Side-chain changes in a nanobody against a salmonid S100 protein

A lone tryptophan, the only one in the target, lies on a helix within the site considered here. Around it are hydrophobic and polar side chains from two helical stretches, with a loop to one side. The target is an S100/CaBP-9k-type calcium binding subdomain-containing protein from Salmoninae, and the binder is a nanobody of 122 residues.

Target sequence: MNHSDLENAINTLVTEFHAAAANNGPTLQAQEFRGLLSSQLPNLVTTGASEQGLGEVMRQMGVMDGEGITFNHFWRLIQSLATTQHGLRCSEEVSKCSCVLL

Starting nanobody: QVQLVESGGGLVQPGGSLRLSCAASGFTVKDFFMTWVRQAPGKGPEWIADIFFHLTFQRDDSTKGRFTISRDNAKNTLYLQMTSLKPEDTALYYCTAEDLEPDTSHPKESYRGPGTQVTVSS

Here is the predicted structure of the unmutated complex.
């Protein structure tokens, strides 16, 4: 049966998250997560080349040191991006951050 | 308080079937991202299937077509129906629940049950 466009969008989020796990693990390692961000969200998330930029994104998502990235963390990033993109449309000054804000 | 309790594991012969249950309390399973994971001795954890809203997501490997995730909202319980079991399916099976809309009431956003052992041996 066909899914709605919104159901397909949710399906894509979940399937792309799992596809990034090279070992079929239930969580992503930092390297796998950087790969997901650079391939799927290059225009919305900027971590730069440094480990510090990626760490800041992960910290804003609530990822603890040594913790793998769960789908819950990824979902929070999506929520934050949606909120920030609405805010960025309303205020252009917030667009220059090198990490995910808010 | 959130609890997840798995049951239905046990010893079964190859080709057999089992239905695992993950009974949840303290939250509503339909509102959470629910996952079955397994871990065999000496191996890392392996994602099996998820359910989110009315969508299910399954691994396309050795378990596709044999394992089916489902949910009974009235019983607040997650299931994994397993058929055509193989010795390679021997593992600790556990469910996880992820709160995708965190609030101020609970600091923990992810929960895991203690698991139920499945042993497939002839």

All structures and outcomes here come from comparing computed models, and none is measured. Residues are numbered sequentially along each chain, without an antibody numbering scheme. Each trial mutates the baseline, meaning the best nanobody so far.

At the start, Phe33 in the binder's first complementarity-determining region (CDR1) rests on target Val14 and Phe71. CDR2 follows the target helix from Glu7 to His18, while framework residues Val37, Pro45 and Trp47 gather around target Pro26. CDR3 meets target Phe71, Asn72, Trp75 and Arg76.

Trial 1 changes Arg59 to Asp in CDR2, and the variant is predicted to bind much more tightly. The arginine lies against Asn24 in the target loop, whereas the aspartate forms a hydrogen bond with it. Binder Trp47 gains a backbone hydrogen bond to the same asparagine, although binder Leu55 loses touch with target Glu7. A short carboxylate is a natural acceptor for an amide, which may explain the gain in this setting. The variant becomes the baseline.

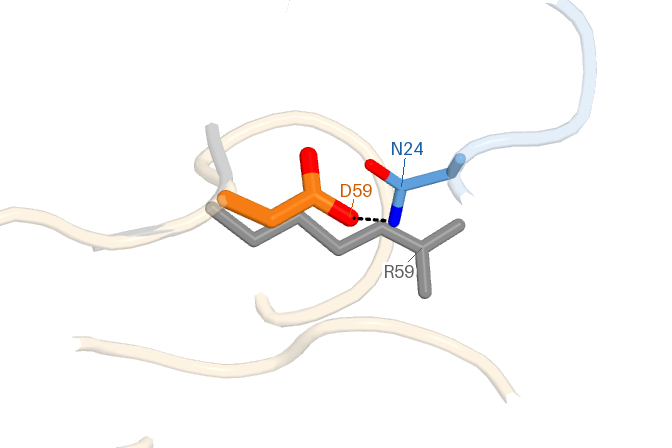
Arg59 to Asp beside target Asn24, with the old side chain gray, the new one orange and the target blue. Here and below, any dashes link polar atoms that lie close in one sampled model; a bond that most other predictions lack is treated as absent in the text.

Trial 2 combines Asp59 to Arg with Glu109 to Ser in CDR3, and is expected to give a much weaker binder. Asp59's hydrogen bond to target Asn24 is removed, as is Glu109's salt bridge to target Arg76, and the new complex cannot be modelled reliably. Undoing the first mutation could be enough to explain the loss, so the serine's share is unknown. The baseline stands.

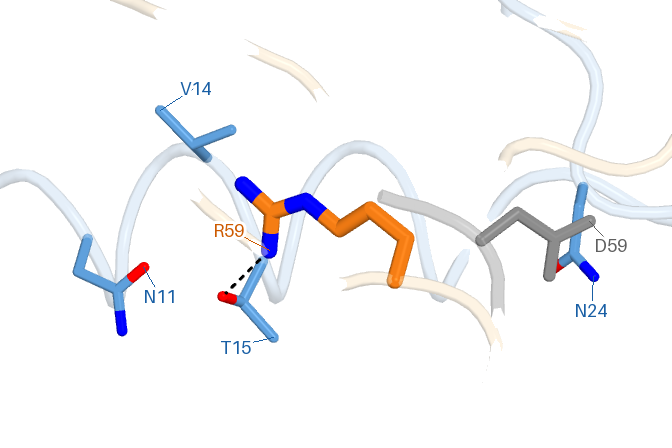
Asp59 to Arg, with target Asn11, Val14, Thr15 and Asn24.

Trial 3 pairs Asp59 to Arg with Glu109 to Pro, which is predicted to diminish binding greatly. The same bonds to target Asn24 and Arg76 are given up, and again no dependable arrangement emerges. Proline has no charge and restricts the backbone, but its effect cannot be separated from that of the arginine. Neither mutation is kept.

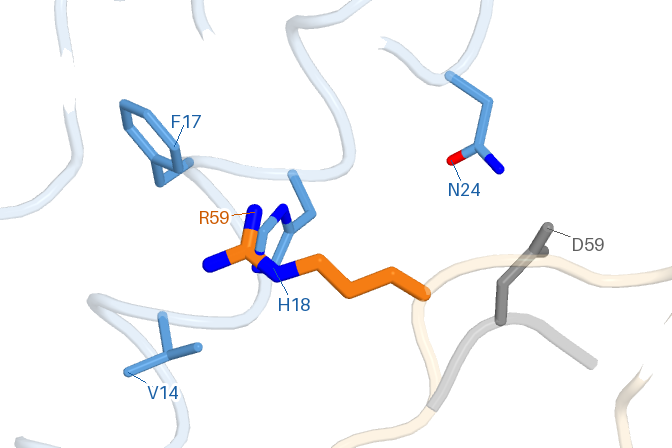
Asp59 to Arg, laid onto the earlier pose near target Val14, Phe17, His18 and Asn24.

In trial 4, Phe33 to Ile in CDR1 accompanies Asp99 to Thr in CDR3. This variant is predicted to bind far more weakly and is set aside. In the baseline, Phe33 covers target Val14 and Phe71, and Asp99 has a backbone hydrogen bond with target Asn72. Both replacements branch close to the backbone, and isoleucine lacks the reach of a phenyl ring. Either feature might spoil the fit, but the variant's placement is too uncertain to tell.

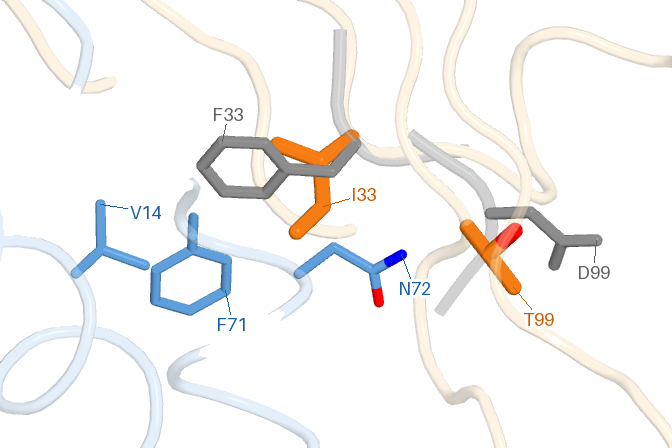
Phe33 to Ile and Asp99 to Thr, laid onto the earlier pose near target Val14, Phe71 and Asn72.

Trial 5 introduces Phe52 to Leu in CDR2 and Lys108 to Leu in CDR3, a pair predicted to boost binding. Phe52 sits against target Ile10 and Trp75, while the smaller leucine only grazes these and target Val14 and Phe71. Position 108 moves the other way: lysine has no lasting contact, but leucine settles against target Asn72, His73 and Arg76. Binder Glu109 also gains a backbone hydrogen bond with target Asn72.

Even polar residues offer carbon surfaces, such as the stem of an arginine, on which a leucine can rest. This is a plausible source of the gain, though neither mutation is tested alone. Both enter the baseline.

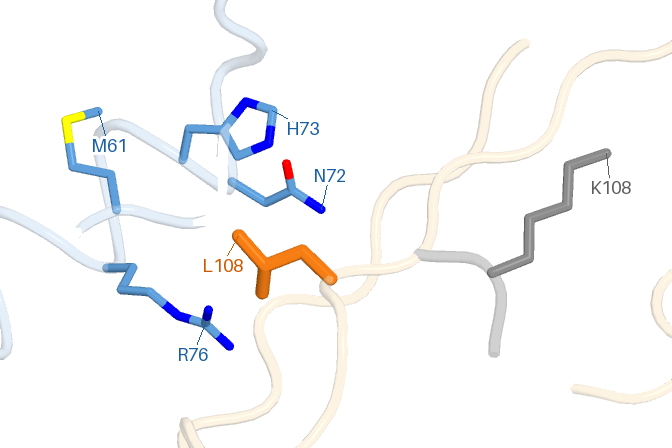
Lys108 to Leu near target Met61, Asn72, His73 and Arg76, with the old binder laid onto the new pose.

Trial 6 makes Asp50 to Tyr in CDR2 and Leu100 to His in CDR3. A far weaker binder is expected, and the baseline is retained. Asp50 touches and hydrogen-bonds to target His18, while Leu100 lies among target Phe71, Asn72 and Trp75. Tyrosine may be too large for the first place and histidine too polar for the second, but there is no trustworthy model of the variant to check either idea.

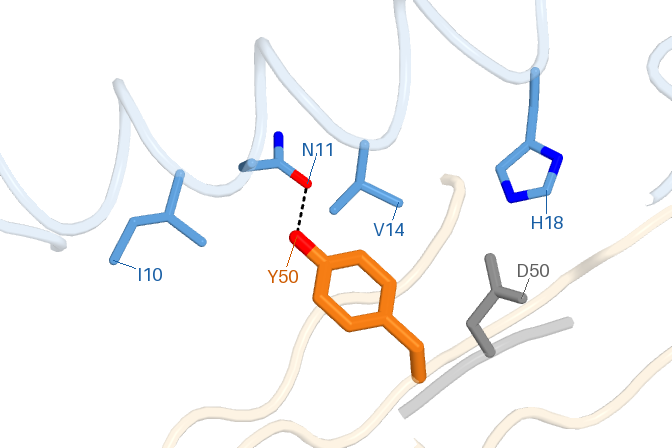
Asp50 to Tyr, with target Ile10, Asn11, Val14 and His18.

Asp50 to Thr and, in CDR3, Glu98 to Thr make up trial 7, and are predicted to diminish binding sharply. Besides the partner of target His18, this removes a glutamate that hydrogen-bonds to the backbone of target Phe71 and Asn72. Backbone NH groups at the start of a helix suit a carboxylate, and a short, neutral threonine is probably a poor substitute. The variant cannot be placed with confidence, so the cause stays open, and both mutations are dropped.

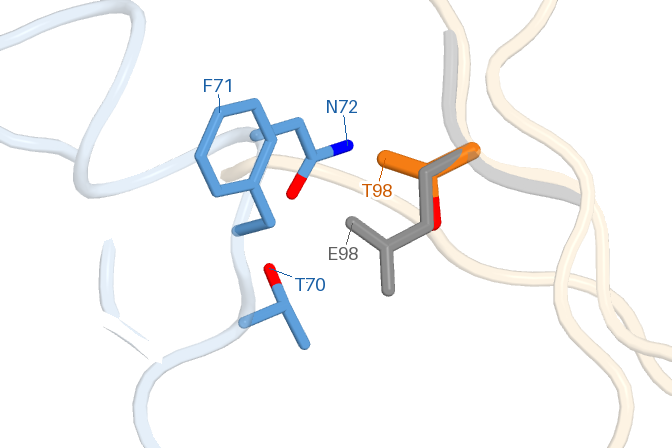
Glu98 to Thr, laid onto the earlier pose beside target Thr70, Phe71 and Asn72.

Trial 8 tests Asp59 to Lys with Asp99 to Tyr, and predicted binding is about unchanged. Lys59 touches target Asn24 without the aspartate's hydrogen bond. Tyr99 preserves the backbone bond with target Asn72, which need not depend on the side chain. Elsewhere, binder Trp47 loses hydrogen bonds to target His18 and Asn24 but meets Pro26, and binder Glu101 gains a backbone bond with target Gln79. Losses and gains may cancel, and the baseline stays.

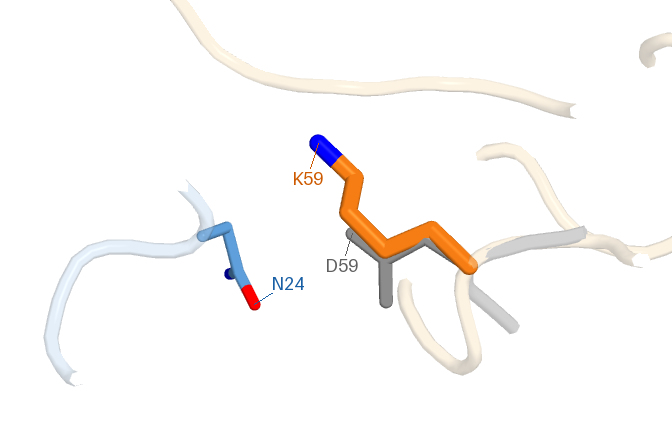
Asp59 to Lys beside target Asn24.

Trial 9 changes Phe57 to Thr in CDR2, and the nanobody is predicted to bind much more weakly. The phenyl ring spreads across Asn11, Val14 and Thr15, on neighboring turns of the target helix. With threonine, no reliable complex is obtained. Because the mutation is made alone, the loss belongs to this position, probably because a small side chain cannot span that surface. Phe57 remains.

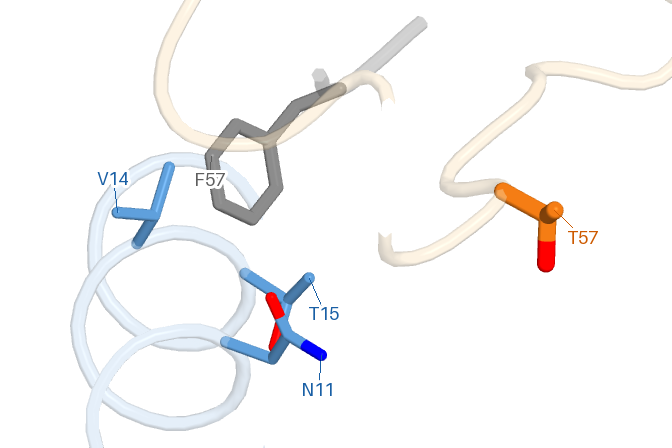
Phe57 to Thr, laid onto the earlier pose against target Asn11, Val14 and Thr15.

Trial 10 joins Phe33 to Met with Leu100 to Phe, and the result is expected to be a much weaker binder. Met33 keeps target Phe71 but exchanges Val14 for Asn72. Phe100 keeps target Asn72 and Trp75 but leaves Phe71. CDR2 also loses some packing against target Ile10, Thr15 and His18, while CDR3 gains hydrogen bonds to target Thr70 and Arg76. Both replacements are hydrophobic, which suggests that shape matters as well. The pair is discarded.

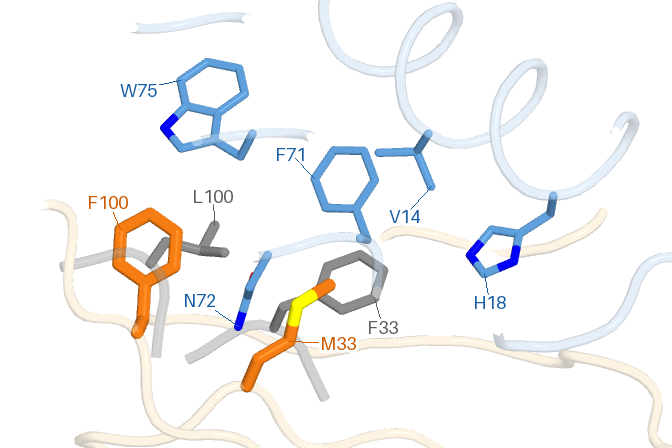
Leu100 to Phe and Phe33 to Met among target Val14, His18, Phe71, Asn72 and Trp75.

In trial 11, Phe33 to Leu is predicted to diminish binding. Leucine still reaches target Phe71 but no longer meets Val14, and binder Glu46 loses contact with target Asn24. Target Val14 and Phe71 belong to different helices, so the ring appears to bridge a gap that neither leucine nor methionine spans. The baseline keeps its phenylalanine.

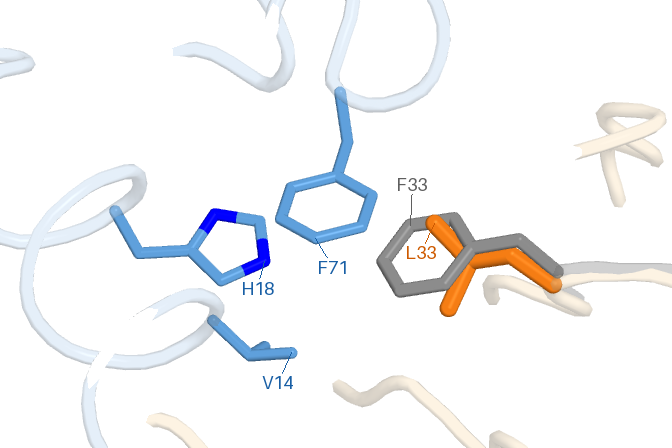
Phe33 to Leu, with target Val14, His18 and Phe71.

Trial 12, Asp103 to Trp in CDR3, leaves expected binding much as it is. Either side chain only brushes target Arg76, and binder Leu55 slips away from target Glu7. A large ring presumably adds little when it finds no surface to lie on. The mutation is not carried forward.

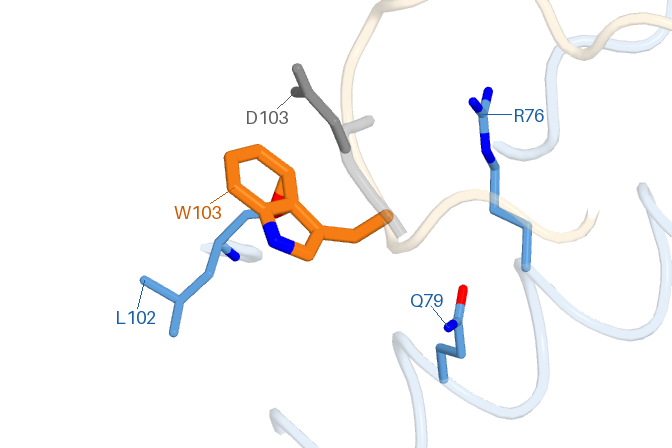
Asp103 to Trp near target Arg76, Gln79 and Leu102, with the old binder laid onto the new pose.

Trial 13 combines Phe33 to Leu with Asp59 to Arg, giving a variant predicted to bind far more weakly. Leu33 again misses target Val14. Arg59 leaves target Asn24 to lie on Val14 and Thr15, hydrogen-bonding to the threonine, while binder Phe57 loses its own contact there. The drop exceeds that of Leu33 alone, so arginine seems to add a cost here, perhaps by intruding on the surface that Phe57 covers. The baseline is unchanged.

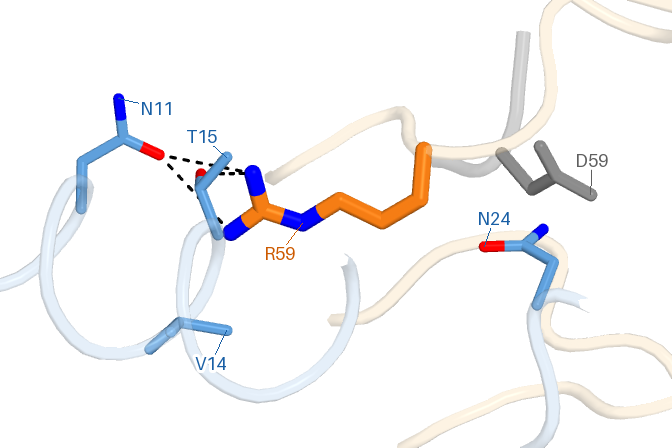
Asp59 to Arg among target Asn11, Val14, Thr15 and Asn24.

Trial 14 changes Glu109 to Trp, with no appreciable effect on predicted binding. In the present baseline this position contributes a backbone hydrogen bond with target Asn72, and tryptophan preserves it. The salt bridge to target Arg76 seen earlier is no longer among its contacts, which may be why the charge is dispensable. Glu109 stays in the baseline.

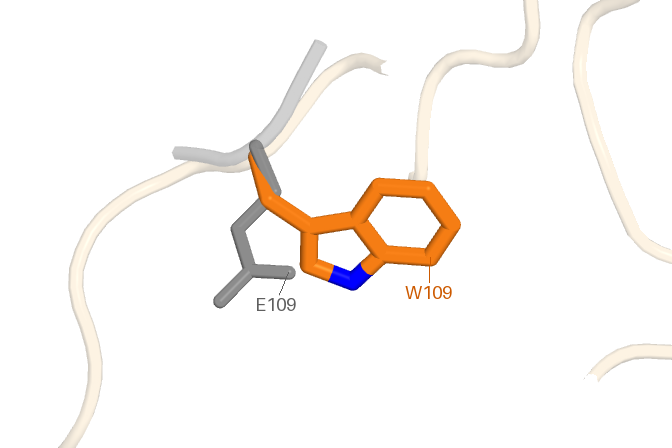
Glu109 to Trp, with no target residue close enough to be drawn.

With Asp50 to Gly and Phe57 to Tyr, trial 15 is expected to yield a weaker binder. Glycine has no side chain with which to hold target His18, although binder Phe33 now touches that histidine. Tyr57 keeps target Asn11 and Val14 and adds a hydrogen bond to Asn11, but loses Thr15. The new contacts apparently fail to repay the losses, though the cost cannot be assigned to either mutation. Neither is adopted.

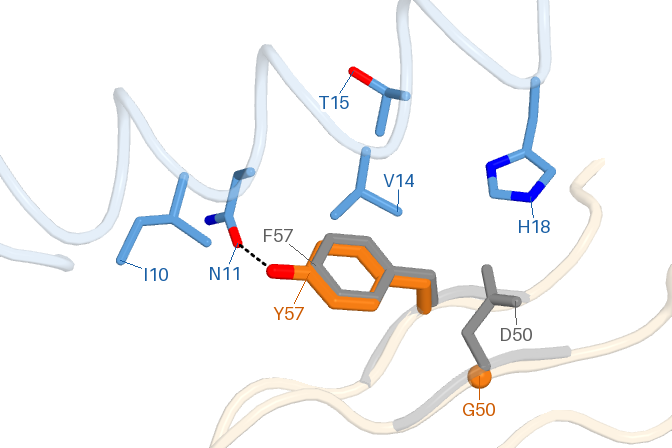
Phe57 to Tyr and Asp50 to Gly along target Ile10, Asn11, Val14, Thr15 and His18.

Trial 16 makes Leu100 to Phe alone, and this variant is predicted to bind more weakly. The ring contacts target Asn72 and Trp75 but gives up Phe71. Nearby hydrogen bonds rearrange: binder Glu98 loses its bond to the backbone of target Phe71 and gains one with Asn72, while binder Glu109 loses its bond with Asn72. The extra bulk may shift the seating of CDR3. The loss is smaller than in trial 10, suggesting that Met33 also contributes there. Leu100 is retained.

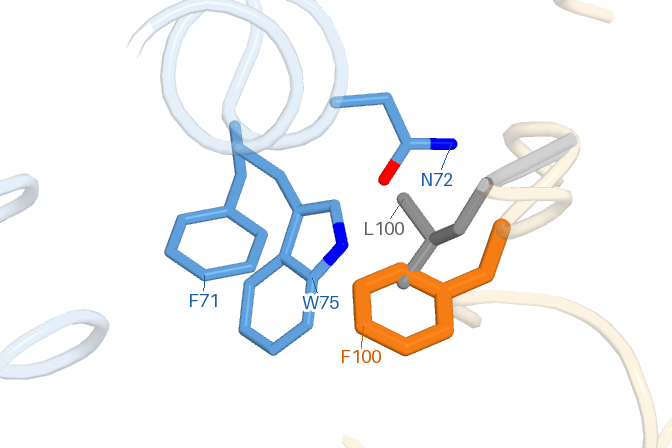
Leu100 to Phe beside target Phe71, Asn72 and Trp75.

Trial 17 pairs Asp59 to Arg with His106 to Leu in CDR3, and the variant is expected to be a stronger binder. Arg59 rests against target Asn24 without the aspartate's hydrogen bond, and Leu106 makes the same backbone bond with target Arg76 as histidine. Binder Trp47 trades hydrogen bonds to target His18 and Asn24 for contact with Pro26. Binder Leu52 closes onto target Phe71, and binder Glu98 onto target Thr70.

The contacts at the mutated positions do not explain the gain, which may reflect a wider adjustment of the interface. Since earlier trials favor aspartate over arginine, the preference at position 59 may depend on the rest of the binder. Both mutations join the baseline.

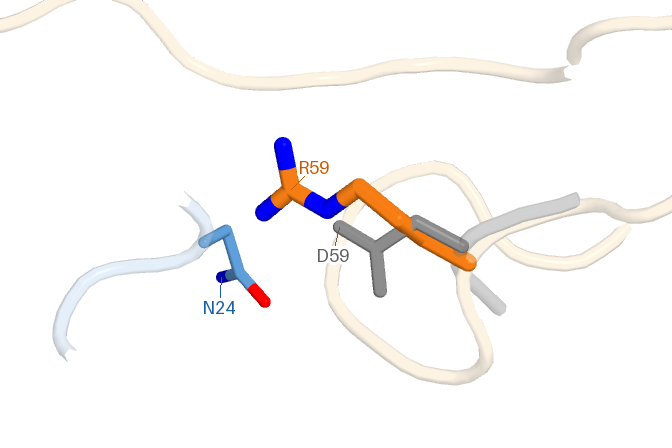
Asp59 to Arg beside target Asn24.

Trial 18 brings together Phe53 to Leu in CDR2 and Leu108 to Glu, and is predicted to diminish binding greatly. In the baseline, Phe53 lies against target Ile10 and Trp75, and Leu108 against target Asn72, His73 and Arg76. Shrinking the first side chain and charging the second could each disturb packing, but the modelled complex is too uncertain to distinguish them. Both mutations are rejected.

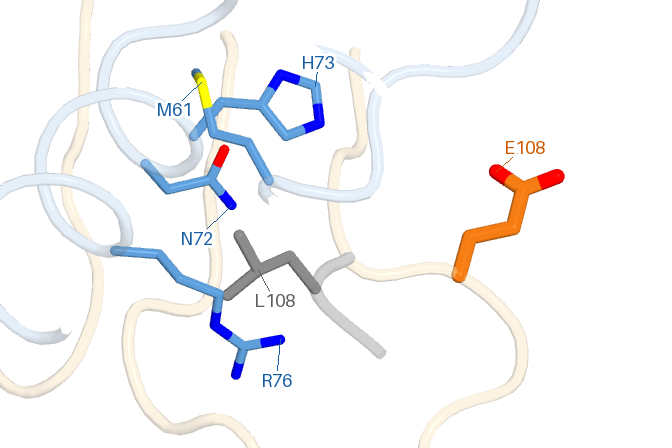
Leu108 to Glu, laid onto the earlier pose near target Met61, Asn72, His73 and Arg76.

The best design overall is that of trial 17, which has a confidently modelled interface and is predicted to bind much more tightly than the start. It carries Phe52 to Leu, His106 to Leu and Lys108 to Leu, with position 59 back at its original arginine.

Final nanobody: QVQLVESGGGLVQPGGSLRLSCAASGFTVKDFFMTWVRQAPGKGPEWIADILFHLTFQRDDSTKGRFTISRDNAKNTLYLQMTSLKPEDTALYYCTAEDLEPDTSLPLESYRGPGTQVTVSS

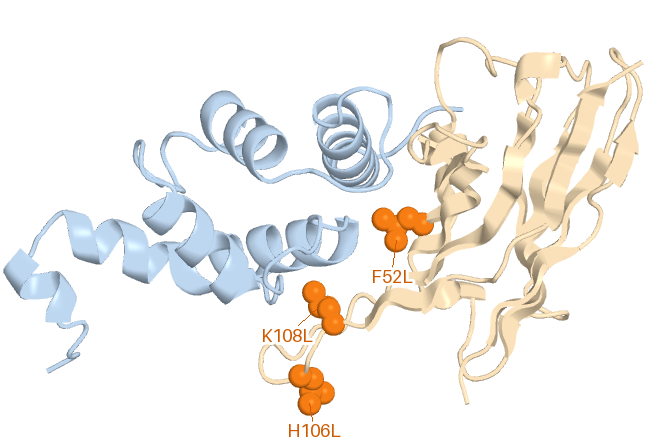
The whole final complex, with the target pale blue, the binder pale orange and the side chains that differ from the start as orange spheres.

Against this target, the predictions favor hydrophobic side chains of particular shapes. Single mutations support a phenyl ring at binder position 33 to bridge target Val14 and Phe71, another at 57 to cover target Asn11, Val14 and Thr15, and leucine rather than phenylalanine at 100 beside target Trp75. Paired mutations suggest, less firmly, aspartate at 50 for target His18, glutamate at 98 for the backbone of target Phe71 and Asn72, phenylalanine at 53 for target Ile10 and Trp75, and leucine at 108 for target Asn72, His73 and Arg76.

Leucines at binder positions 52 and 106 are favored in the combinations tried, while position 59 must be judged in context. Tryptophan at 103 or 109 brings no predicted benefit. The changes to avoid, according to the models, are shrinking the rings at 33 and 57, adding bulk at 100 and, more tentatively, removing the carboxylates at 50 and 98 or placing a charge at 108.